The target is an inovirus Gp2 family protein from Shewanella: MKYACRKTEFNYQGAVYPVPDGHLGWYRDILVACLGQLDAVLSYTSKAFVLRFDCHMTGFCDNNALIATFRRRLFKKLGRHYPDLLVGYLWVREIEKAKSQHYHFVFLVDADRIPTANVFLMAATHVWERLTDIHPHIPKNPYYLVKRGDRAQHEEVIKRISYLAKERGKGYRSAQAKDYGASRIKIRAVNDPIY

The starting binder is a 117-residue nanobody (VHH): EVQLVESGGGLVQPGGSLTLSCAASGFSISGFTMAWYRQAPGKKRELVAFITDEGVPLYMDSVKGRFTISRDNAKNSVYLQMNSLRAEDTAVYYCAAFKSNTGWRSWGQGTLVTVSS

Predicted complex (target, then binder):
Amino acid sequence: MKYACRKTEFNYQGAVYPVPDGHLGWYRDILVACLGQLDAVLSYTSKAFVLRFDCHMTGFCDNNALIATFRRRLFKKLGRHYPDLLVGYLWVREIEKAKSQHYHFVFLVDADRIPTANVFLMAATHVWERLTDIHPHIPKNPYYLVKRGDRAQHEEVIKRISYLAKERGKGYRSAQAKDYGASRIKIRAVNDPIY
Amino acid sequence: EVQLVESGGGLVQPGGSLTLSCAASGFSISGFTMAWYRQAPGKKRELVAFITDEGVPLYMDSVKGRFTISRDNAKNSVYLQMNSLRAEDTAVYYCAAFKSNTGWRSWGQGTLVTVSS
């Protein structure tokens, strides 16, 4: 994540998408990472839940070790009931006026396997509370369903998650820590044996 | 003084129903997440359901479709409707309140639910 863009449009794979409040500065790498992982998940499954989940801390930490632990424990918990569950993710680190760190998650979850987003959100809440003693915030519309081949899927994702790419609140970390992280699911090959 | 008082526990047959109530005093539940936890003998307390300050309900997998959490901010109360009860639902049920993204919380004293086989 090197340079913020201040354009109000985002060019991606030959198409142009509006970026709400793009004049305030945003990072292309974050949007590309999120859309790339959505495409990767949808290359294996017919539909996915796109879930938002916000995790706040009560203090400052200059690294991302807690998020790595949270993700690992969450995937272990889900795997007990849904072996080999496909979960893509993007997280973004922000700090609010020298008080506390905020982690914003987007989870991209195989909706052919998990019957509802409720199952995922309950597991995420449980794991975060066990690690931090903080009840996380669940927004009113915490997820939506995206189907493979939906005509406007990239535009809808950009509209809903572009605020995560904004420049404000990023950069407060050690030199070896990142302001965002993403899953590394590869696009499905045509000759994949599971296919 | 901040208090959460549960009521409605008791003995019920498998397949039966109970409604738990939690009355809050000393604060308004408006702006808080309200939750039900349970603890069976010899087990850790587990989250059963919660309802956000915006009214979004979430449930643990084993109770989804059988239990319904609701809130009435005007009565400063939260409820858990429990249907199709099973022996594994036997536990002490606790009401809790959380201010999201803070460490603030309050717990009730619990109400016993026994589902006899």
């Amino acid at each position: 994540m090197k340079y913020a863009c201040r354009k109000t449009e985002f060019n991606y794979q030959g198409a142009v998408y509006p970026v709400p409040d793009g004049h305030l500065g945003w990072y292309r790498d974050i949007l590309v990472a999120c859309l790339g992982q959505l495409d990767a998940v949808l290359s294996y499954t017919s539909k996915a839940f796109v879930l938002r989940f916000d995790c706040h801390m009560t203090g400052f930490c200059d690294n991302n070790a807690l998020i790595a632990t949270f993700r690992r424990r969450l995937f272990k918990k889900l795997g007990r009931h849904y072996p080999d569950l496909l979960v893509g993710y993007l997280w973004v680190r922000e700090i609010e006026k020298a008080k506390s760190q905020h982690y914003h998650f987007v989870f991209l979850v195989d909706a052919d396997r998990i019957p509802t987003a409720n199952v995922f959100l309950m597991a995420a809440t449980h794991v975060w509370e066990r690690l931090t003693d903080i009840h996380p915030h669940i927004p009113k519309n915490p997820y939506y369903l995206v189907k493979r081949g939906d005509r406007a899927q990239h535009e809808e994702v950009i509209k809903r998650i572009s605020y995560l790419a904004k420049e404000r609140g990023k950069g407060y970390r050690s030199a070896q820590a990142k302001d965002y992280g993403a899953s590394r699911i590869k696009i499905r090959a045509v000759n994949d044996p599971i296919y | 003084e901040v208090q959460l008082v549960e009521s409605g526990g008791g003995l019920v047959q498998p397949g039966g129903s109970l409604t738990l109530s939690c009355a809050a005093s000393g604060f308004s539940i408006s702006g808080f997440t309200m939750a039900w936890y349970r603890q069976a003998p010899g087990k850790k307390r587990e989250l059963v359901a919660f309802i956000t300050d915006e009214g979004v309900p979430l449930y643990m997998d084993s109770v989804k479709g059988r239990f319904t959490i609701s809130r009435d901010n005007a009565k400063n109360s939260v409820y858990l409707q429990m249907n199709s009860l099973r022996a594994e639902d036997t536990a002490v049920y606790y009401c809790a309140a959380f201010k999201s993204n803070t460490g603030w919380r309050s717990w009730g004293q619990g109400t016993l639910v026994t589902v006899s086989s």

The site centers on a target loop running from D133 to P142, which offers two histidines, H135 and H137, and the hydrophobic I138. Beside it lies a helical surface carrying N118, L121, M122, T125 and E129, while H56 and T58 contribute from another loop. The nanobody starts with CDR2 and nearby framework residues across the helix and the I138 end of the main loop, and with CDR3 along the stretch from D133 to H137.

Residues are numbered sequentially along each chain, without an antibody numbering scheme. Each variant is compared with the baseline, the best design so far. All structures and outcomes here are computed predictions, not measurements.

## Variant 1: T102S and G103P

In the binder's CDR3, T102 only grazes the target's D133, I134 and H135, and G103 sits lightly against target T58 and D133. Together, T102S and G103P seem to greatly enhance predicted affinity, and both enter the baseline.

S102 forms a backbone-to-backbone hydrogen bond with target H135, while P103 makes only light contact. Elsewhere, binder T33 gains a hydrogen bond to H135, and binder Y37 loses one to target E129. Proline may steer CDR3 into a shape that pairs better with the target's backbone, but this variant cannot divide the credit between its edits.

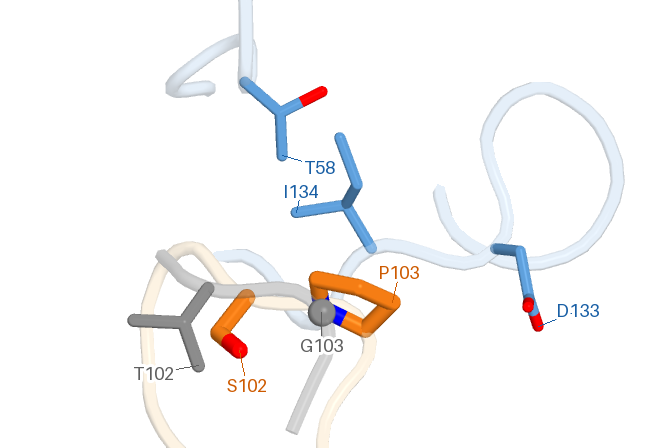
T102S and G103P, with old side chains in gray, new ones in orange and target residues T58, D133 and I134 in blue. Only one of the repeated predictions is pictured each time, with dashes for its possible hydrogen bonds; the text counts only contacts that most of the models share.

## Variant 2: S100P and N101G

Binder S100 brushes target H135, P136 and H137. Its neighbor N101 packs against and hydrogen-bonds to target H56, and pairs its backbone with that of H135. Set against the baseline, the S100P and N101G variant has superior predicted binding, so both edits carry forward.

P100 now rests against H135 and H137. G101 gives up the H56 contacts but keeps the backbone bond, which needs no side chain. Closer packing on the two histidines may outweigh the loss, or glycine may ease the turn next to proline.

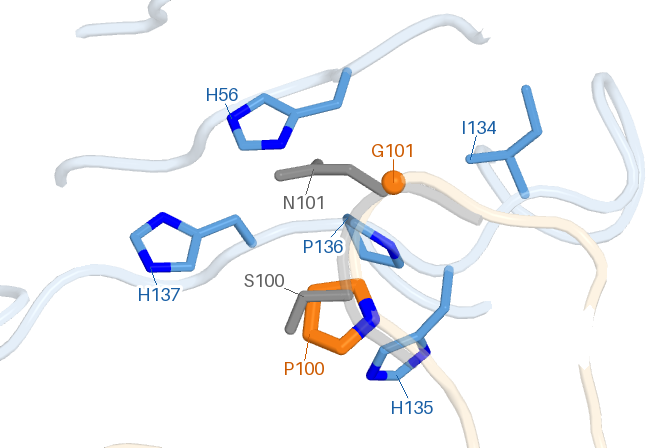
S100P and N101G beside target H56, I134, H135, P136 and H137.

## Variant 3: P100H and R105H

Binder P100 lies against target H135 and H137, while R105 holds target D133 through a salt bridge and a hydrogen bond to its backbone. On this prediction, P100H with R105H would make binding much weaker, and the baseline stands.

The variant has no reliable bound structure, so its contacts are unknown. Histidine is shorter than arginine and mostly neutral, making it a likely poor partner for D133, and it may also fit badly in proline's place.

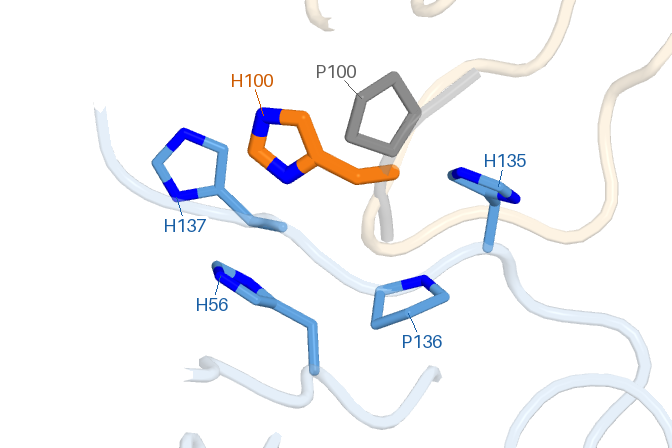
P100H with target H56, H135, P136 and H137.

## Variant 4: D53S and K99G

Both binder residues are peripheral: D53 in CDR2 skims target H137, and K99 in CDR3 skims target H135. D53S with K99G seems to sharply diminish predicted affinity, and neither edit is kept.

The binder can no longer be placed with confidence, which such faint original contacts do not explain. One possibility is that these side chains support the shape of the binder's own loops.

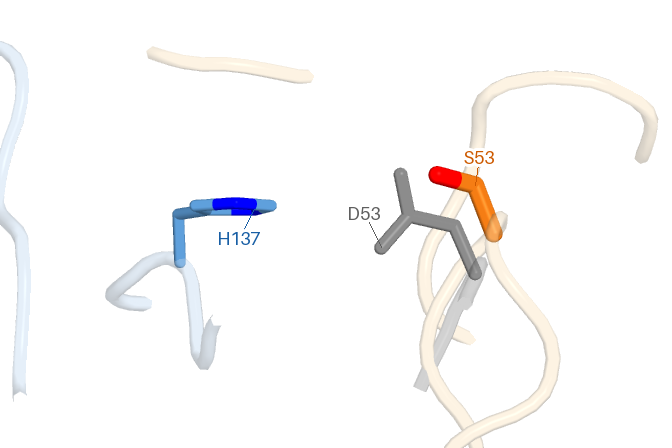
D53S next to target H137.

## Variant 5: P100Y and R105T

Tyrosine replaces the binder proline that meets target H135 and H137, and threonine replaces the arginine paired with target D133. Compared with the baseline, this variant's modelled binding is far inferior, so it is dropped.

The nanobody shifts on the target. Y100 lands on target P142, and T105 finds no stable partner. Binder T33 and G101 lose their hydrogen bonds to H135, and binder L58 leaves target N118. The large ring may not fit the original arrangement, the lost salt bridge may loosen it, or both.

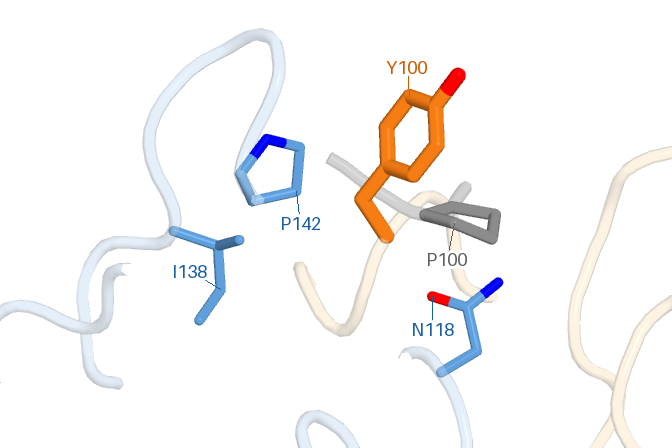
P100Y with target N118, I138 and P142, the old binder laid onto the new pose.

## Variant 6: F50L and T52Q

In CDR2, binder F50 spans target M122, T125 and I138, and T52 also leans on I138. The prediction is that F50L with T52Q would make binding much weaker, leaving the baseline unchanged.

L50 only just reaches target M122, T125 and H135. Q52 stays on I138 and adds a hydrogen bond to its backbone. Binder R105 gains packing on target D133, while binder V56 loses target P142. A plausible reading is that the new contacts cannot make up for the aromatic ring's broad coverage, although Q52 could carry its own cost.

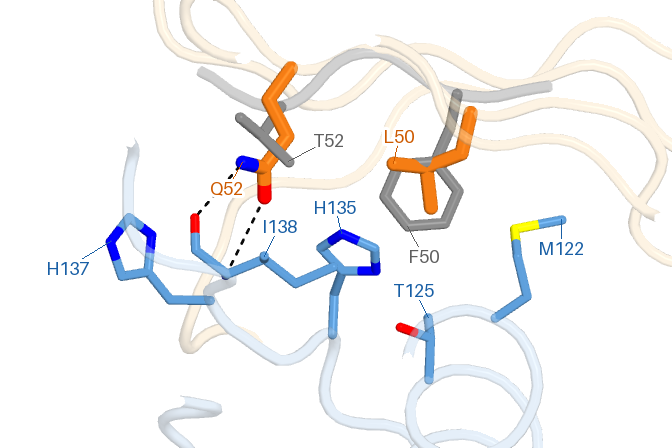
F50L and T52Q among target M122, T125, H135, H137 and I138.

## Variant 7: G101A and S102D

Binder G101 and S102 each hydrogen-bond through their backbone to the backbone of target H135. G101A with S102D appears to cut computed affinity severely, and the pair is discarded.

A101 keeps its bond and adds contact with target H56. However, D102 loses its bond, and binder P100 comes away from H135. The turn may depend on glycine's backbone freedom, or the new negative charge may be unwelcome near target D133.

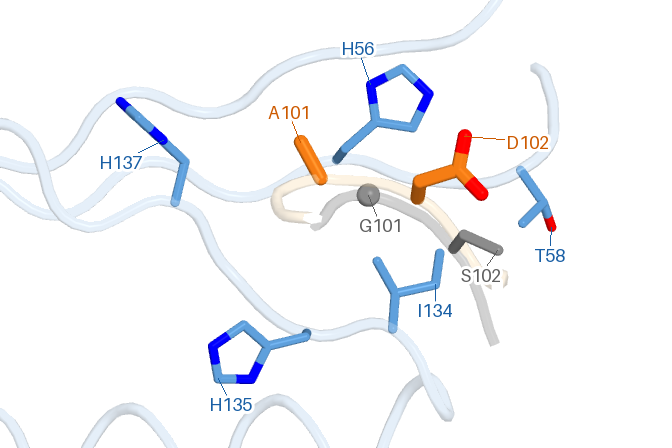
G101A and S102D with target H56, T58, I134, H135 and H137.

## Variant 8: F50N

This single edit puts a small polar amide in place of the binder ring that covers target M122, T125 and I138. Against the baseline, the F50N variant's predicted binding is far inferior, so F50 stays.

N50 makes no consistent contact with the target. This time the loss belongs to position 50 alone. Along with the leucine variant, it suggests that bridging the target's helix and loop takes a large hydrophobic side chain.

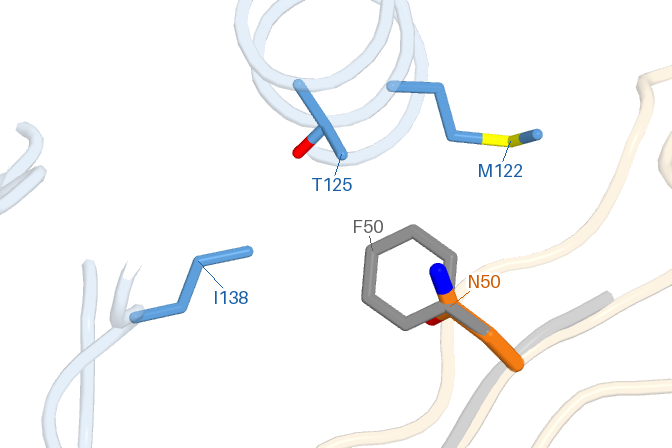
F50N facing target M122, T125 and I138.

## Variant 9: F98R

Binder F98, near the start of CDR3, sits against target H135. On this prediction, F98R would make binding stronger, and it joins the baseline.

R98 preserves the H135 packing and adds a salt bridge to target E129 and a hydrogen bond to the backbone of target D133. Meanwhile, binder R105 loses its own bond to that backbone, binder T52 leaves target I138, and binder K64 gains contact with target N118. Arginine probably suits this spot because it can still lie against the histidine while its charged tip reaches an acidic patch.

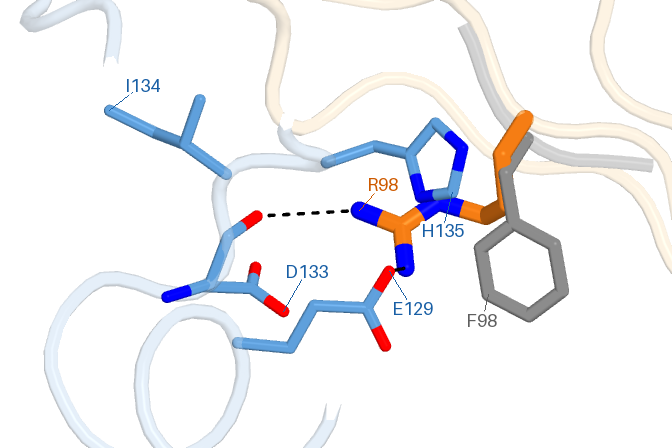
F98R with target E129, D133, I134 and H135.

## Variant 10: L58F and P100G

Binder L58 nestles against N118, L121 and M122 on the target helix, and P100 meets target H135 and H137. L58F with P100G seems to greatly diminish modelled affinity, and the baseline holds.

No trustworthy bound arrangement emerges. Phenylalanine could crowd the helix, while glycine removes proline's packing surface and may slacken CDR3. Either edit could be responsible.

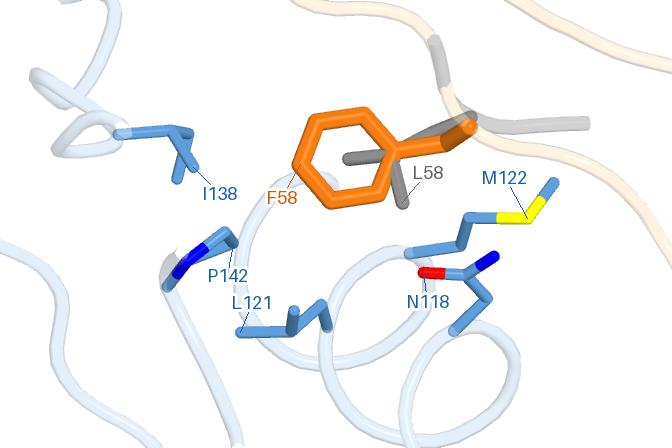
L58F near target N118, L121, M122, I138 and P142.

## Variant 11: S102T

This edit restores the starting threonine at binder position 102, where serine pairs its backbone with target H135. The S102T variant's predicted binding is about indistinguishable from the baseline's, so serine remains.

T102 makes the same backbone bond, so serine itself is not required in this version of the loop. That hints at G103P as the source of the gain in variant 1, though CDR3 has changed since then.

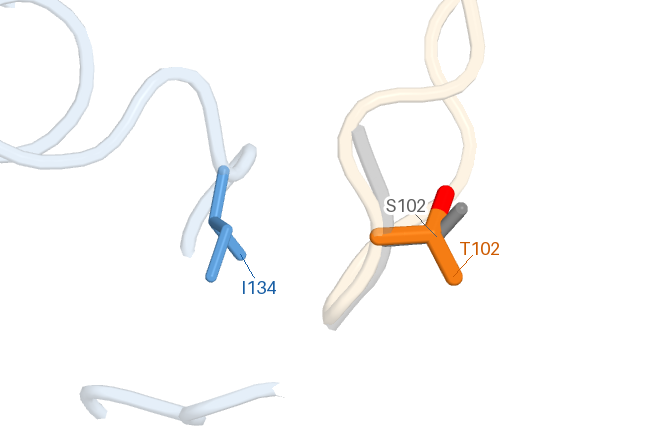
S102T beside target I134.

## Variant 12: F50R and G101Y

Binder F50 covers target M122, T125 and I138, and G101 bonds to the backbone of target H135. As modelled, F50R with G101Y would make binding far weaker, and neither edit is adopted.

The bound structure is too uncertain to show contacts. Arginine would bring a charge to a largely nonpolar patch, and tyrosine would add bulk to a closely fitted turn, so both are plausible causes.

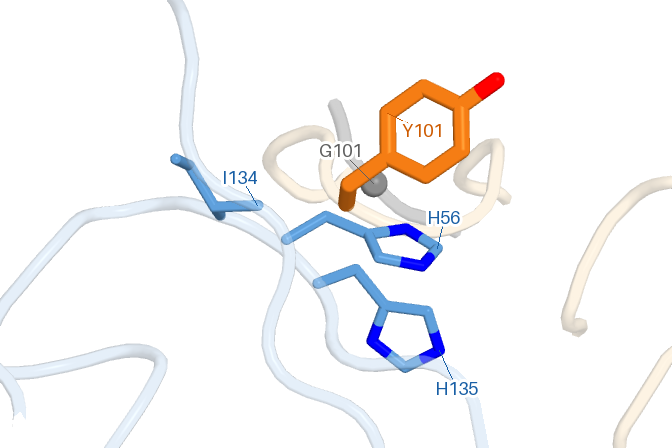
G101Y with target H56, I134 and H135, the variant laid onto the earlier design's pose.

## Variant 13: E54Q

Binder E54 in CDR2 lies along target K140 and hydrogen-bonds to its backbone. E54Q seems to leave predicted affinity essentially intact, and the baseline keeps E54.

Q54 retains the packing without the hydrogen bond. Apparently neither that bond nor the negative charge adds much, even next to a lysine.

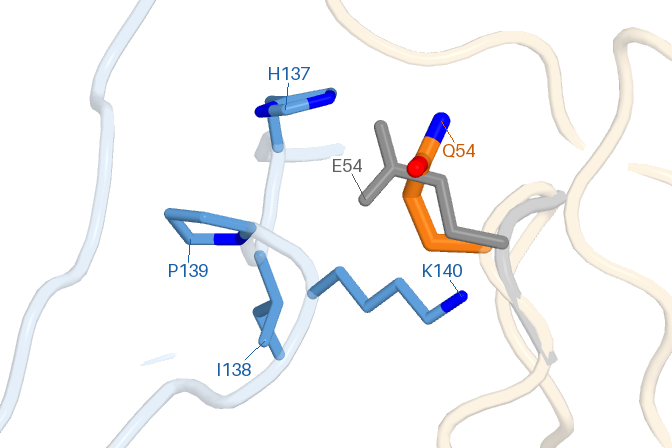
E54Q alongside target H137, I138, P139 and K140.

## Variant 14: P100D and P103G

These edits remove two binder prolines: P100, against target H135 and H137, and P103, which in the current baseline rests on target D133. The variant's computed binding roughly matches the baseline's, so both prolines stay.

D100 packs against H137 and hydrogen-bonds to it. G103 only grazes target D133 and I134, and binder R105 loses its salt bridge to D133. The new hydrogen bond may offset these losses. Neither proline looks indispensable in this combination, which is a reason for caution in crediting P103 with the early gain.

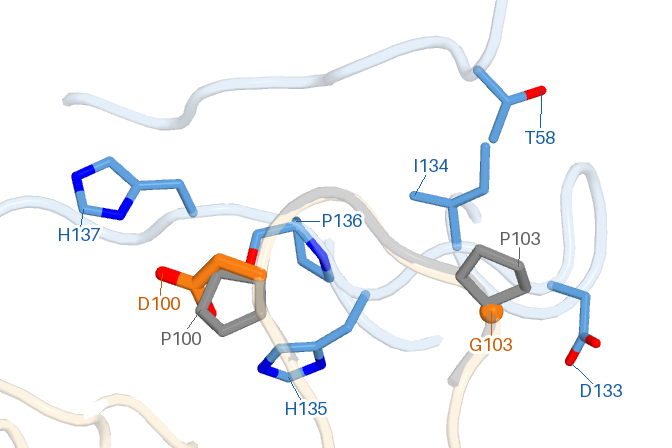
P100D and P103G with target T58 and the stretch from D133 to H137.

## Variant 15: P103Y

Here a large aromatic side chain replaces binder P103, which contacts target D133. On this prediction, P103Y would make binding little different, and it is not carried forward.

Y103 spreads over target T58, D133 and I134. The wider contact brings no clear benefit, perhaps because it is balanced by the loss of proline's rigidity.

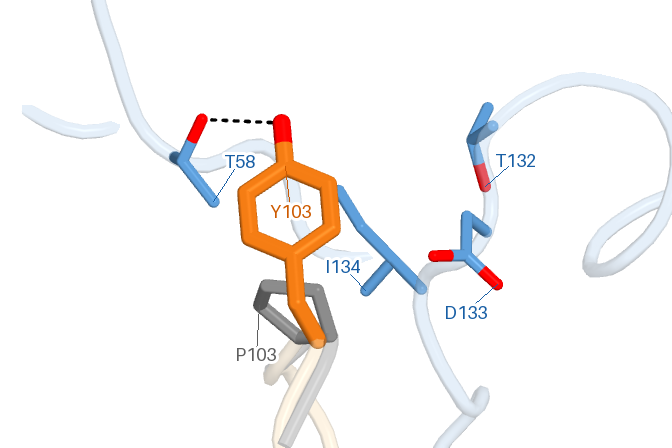
P103Y with target T58, T132, D133 and I134.

## The resulting design

The best design carries F98R, S100P, N101G, T102S and G103P: EVQLVESGGGLVQPGGSLTLSCAASGFSISGFTMAWYRQAPGKKRELVAFITDEGVPLYMDSVKGRFTISRDNAKNSVYLQMNSLRAEDTAVYYCAARKPGSPWRSWGQGTLVTVSS

All five edits lie in CDR3. The design is predicted to bind far better than the starting nanobody, and its interface is modelled with confidence.

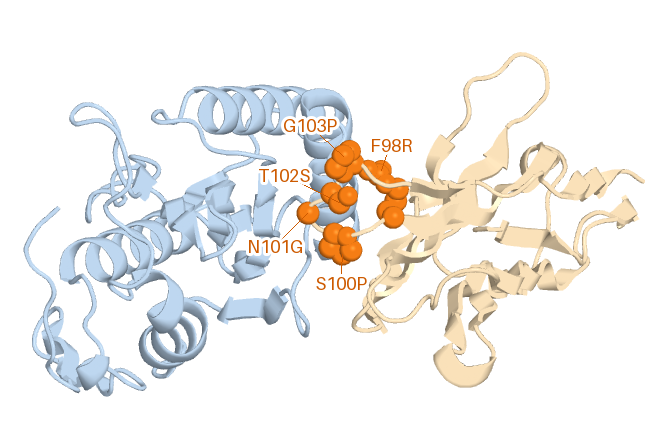
The whole final complex, with the target in pale blue, the binder in pale orange and side chains that differ from the start as orange spheres.

## What this target wants

At the target helix, the predictions favor hydrophobic cover. Binder F50 is the clearest case, with its aromatic ring spanning target M122, T125 and the loop's I138. Binder L47 and L58 add packing on the helix, though neither is tested alone.

Along the target loop, they favor a CDR3 that fits closely around H135. That means compact binder residues at 100 (proline, or aspartate when paired with G103), glycine at 101 and serine or threonine at 102, with the last two positions bonding through their backbones. Binder T33 also engages H135. Arginine at binder position 98 does better than phenylalanine, combining the same histidine contact with a salt bridge to target E129. There is more latitude at binder position 54, which accepts glutamine, and at 103, which accepts tyrosine.

The predictions most clearly disfavor a small polar residue at binder position 50, and every variant lacking that ring fares badly. The other warnings come from paired edits, so the blame is less certain. They argue against putting an aromatic ring at 100 while replacing R105, enlarging G101, adding a negative charge at 102, combining L58F with P100G, and trimming D53 and K99 together, however little those two touch the target.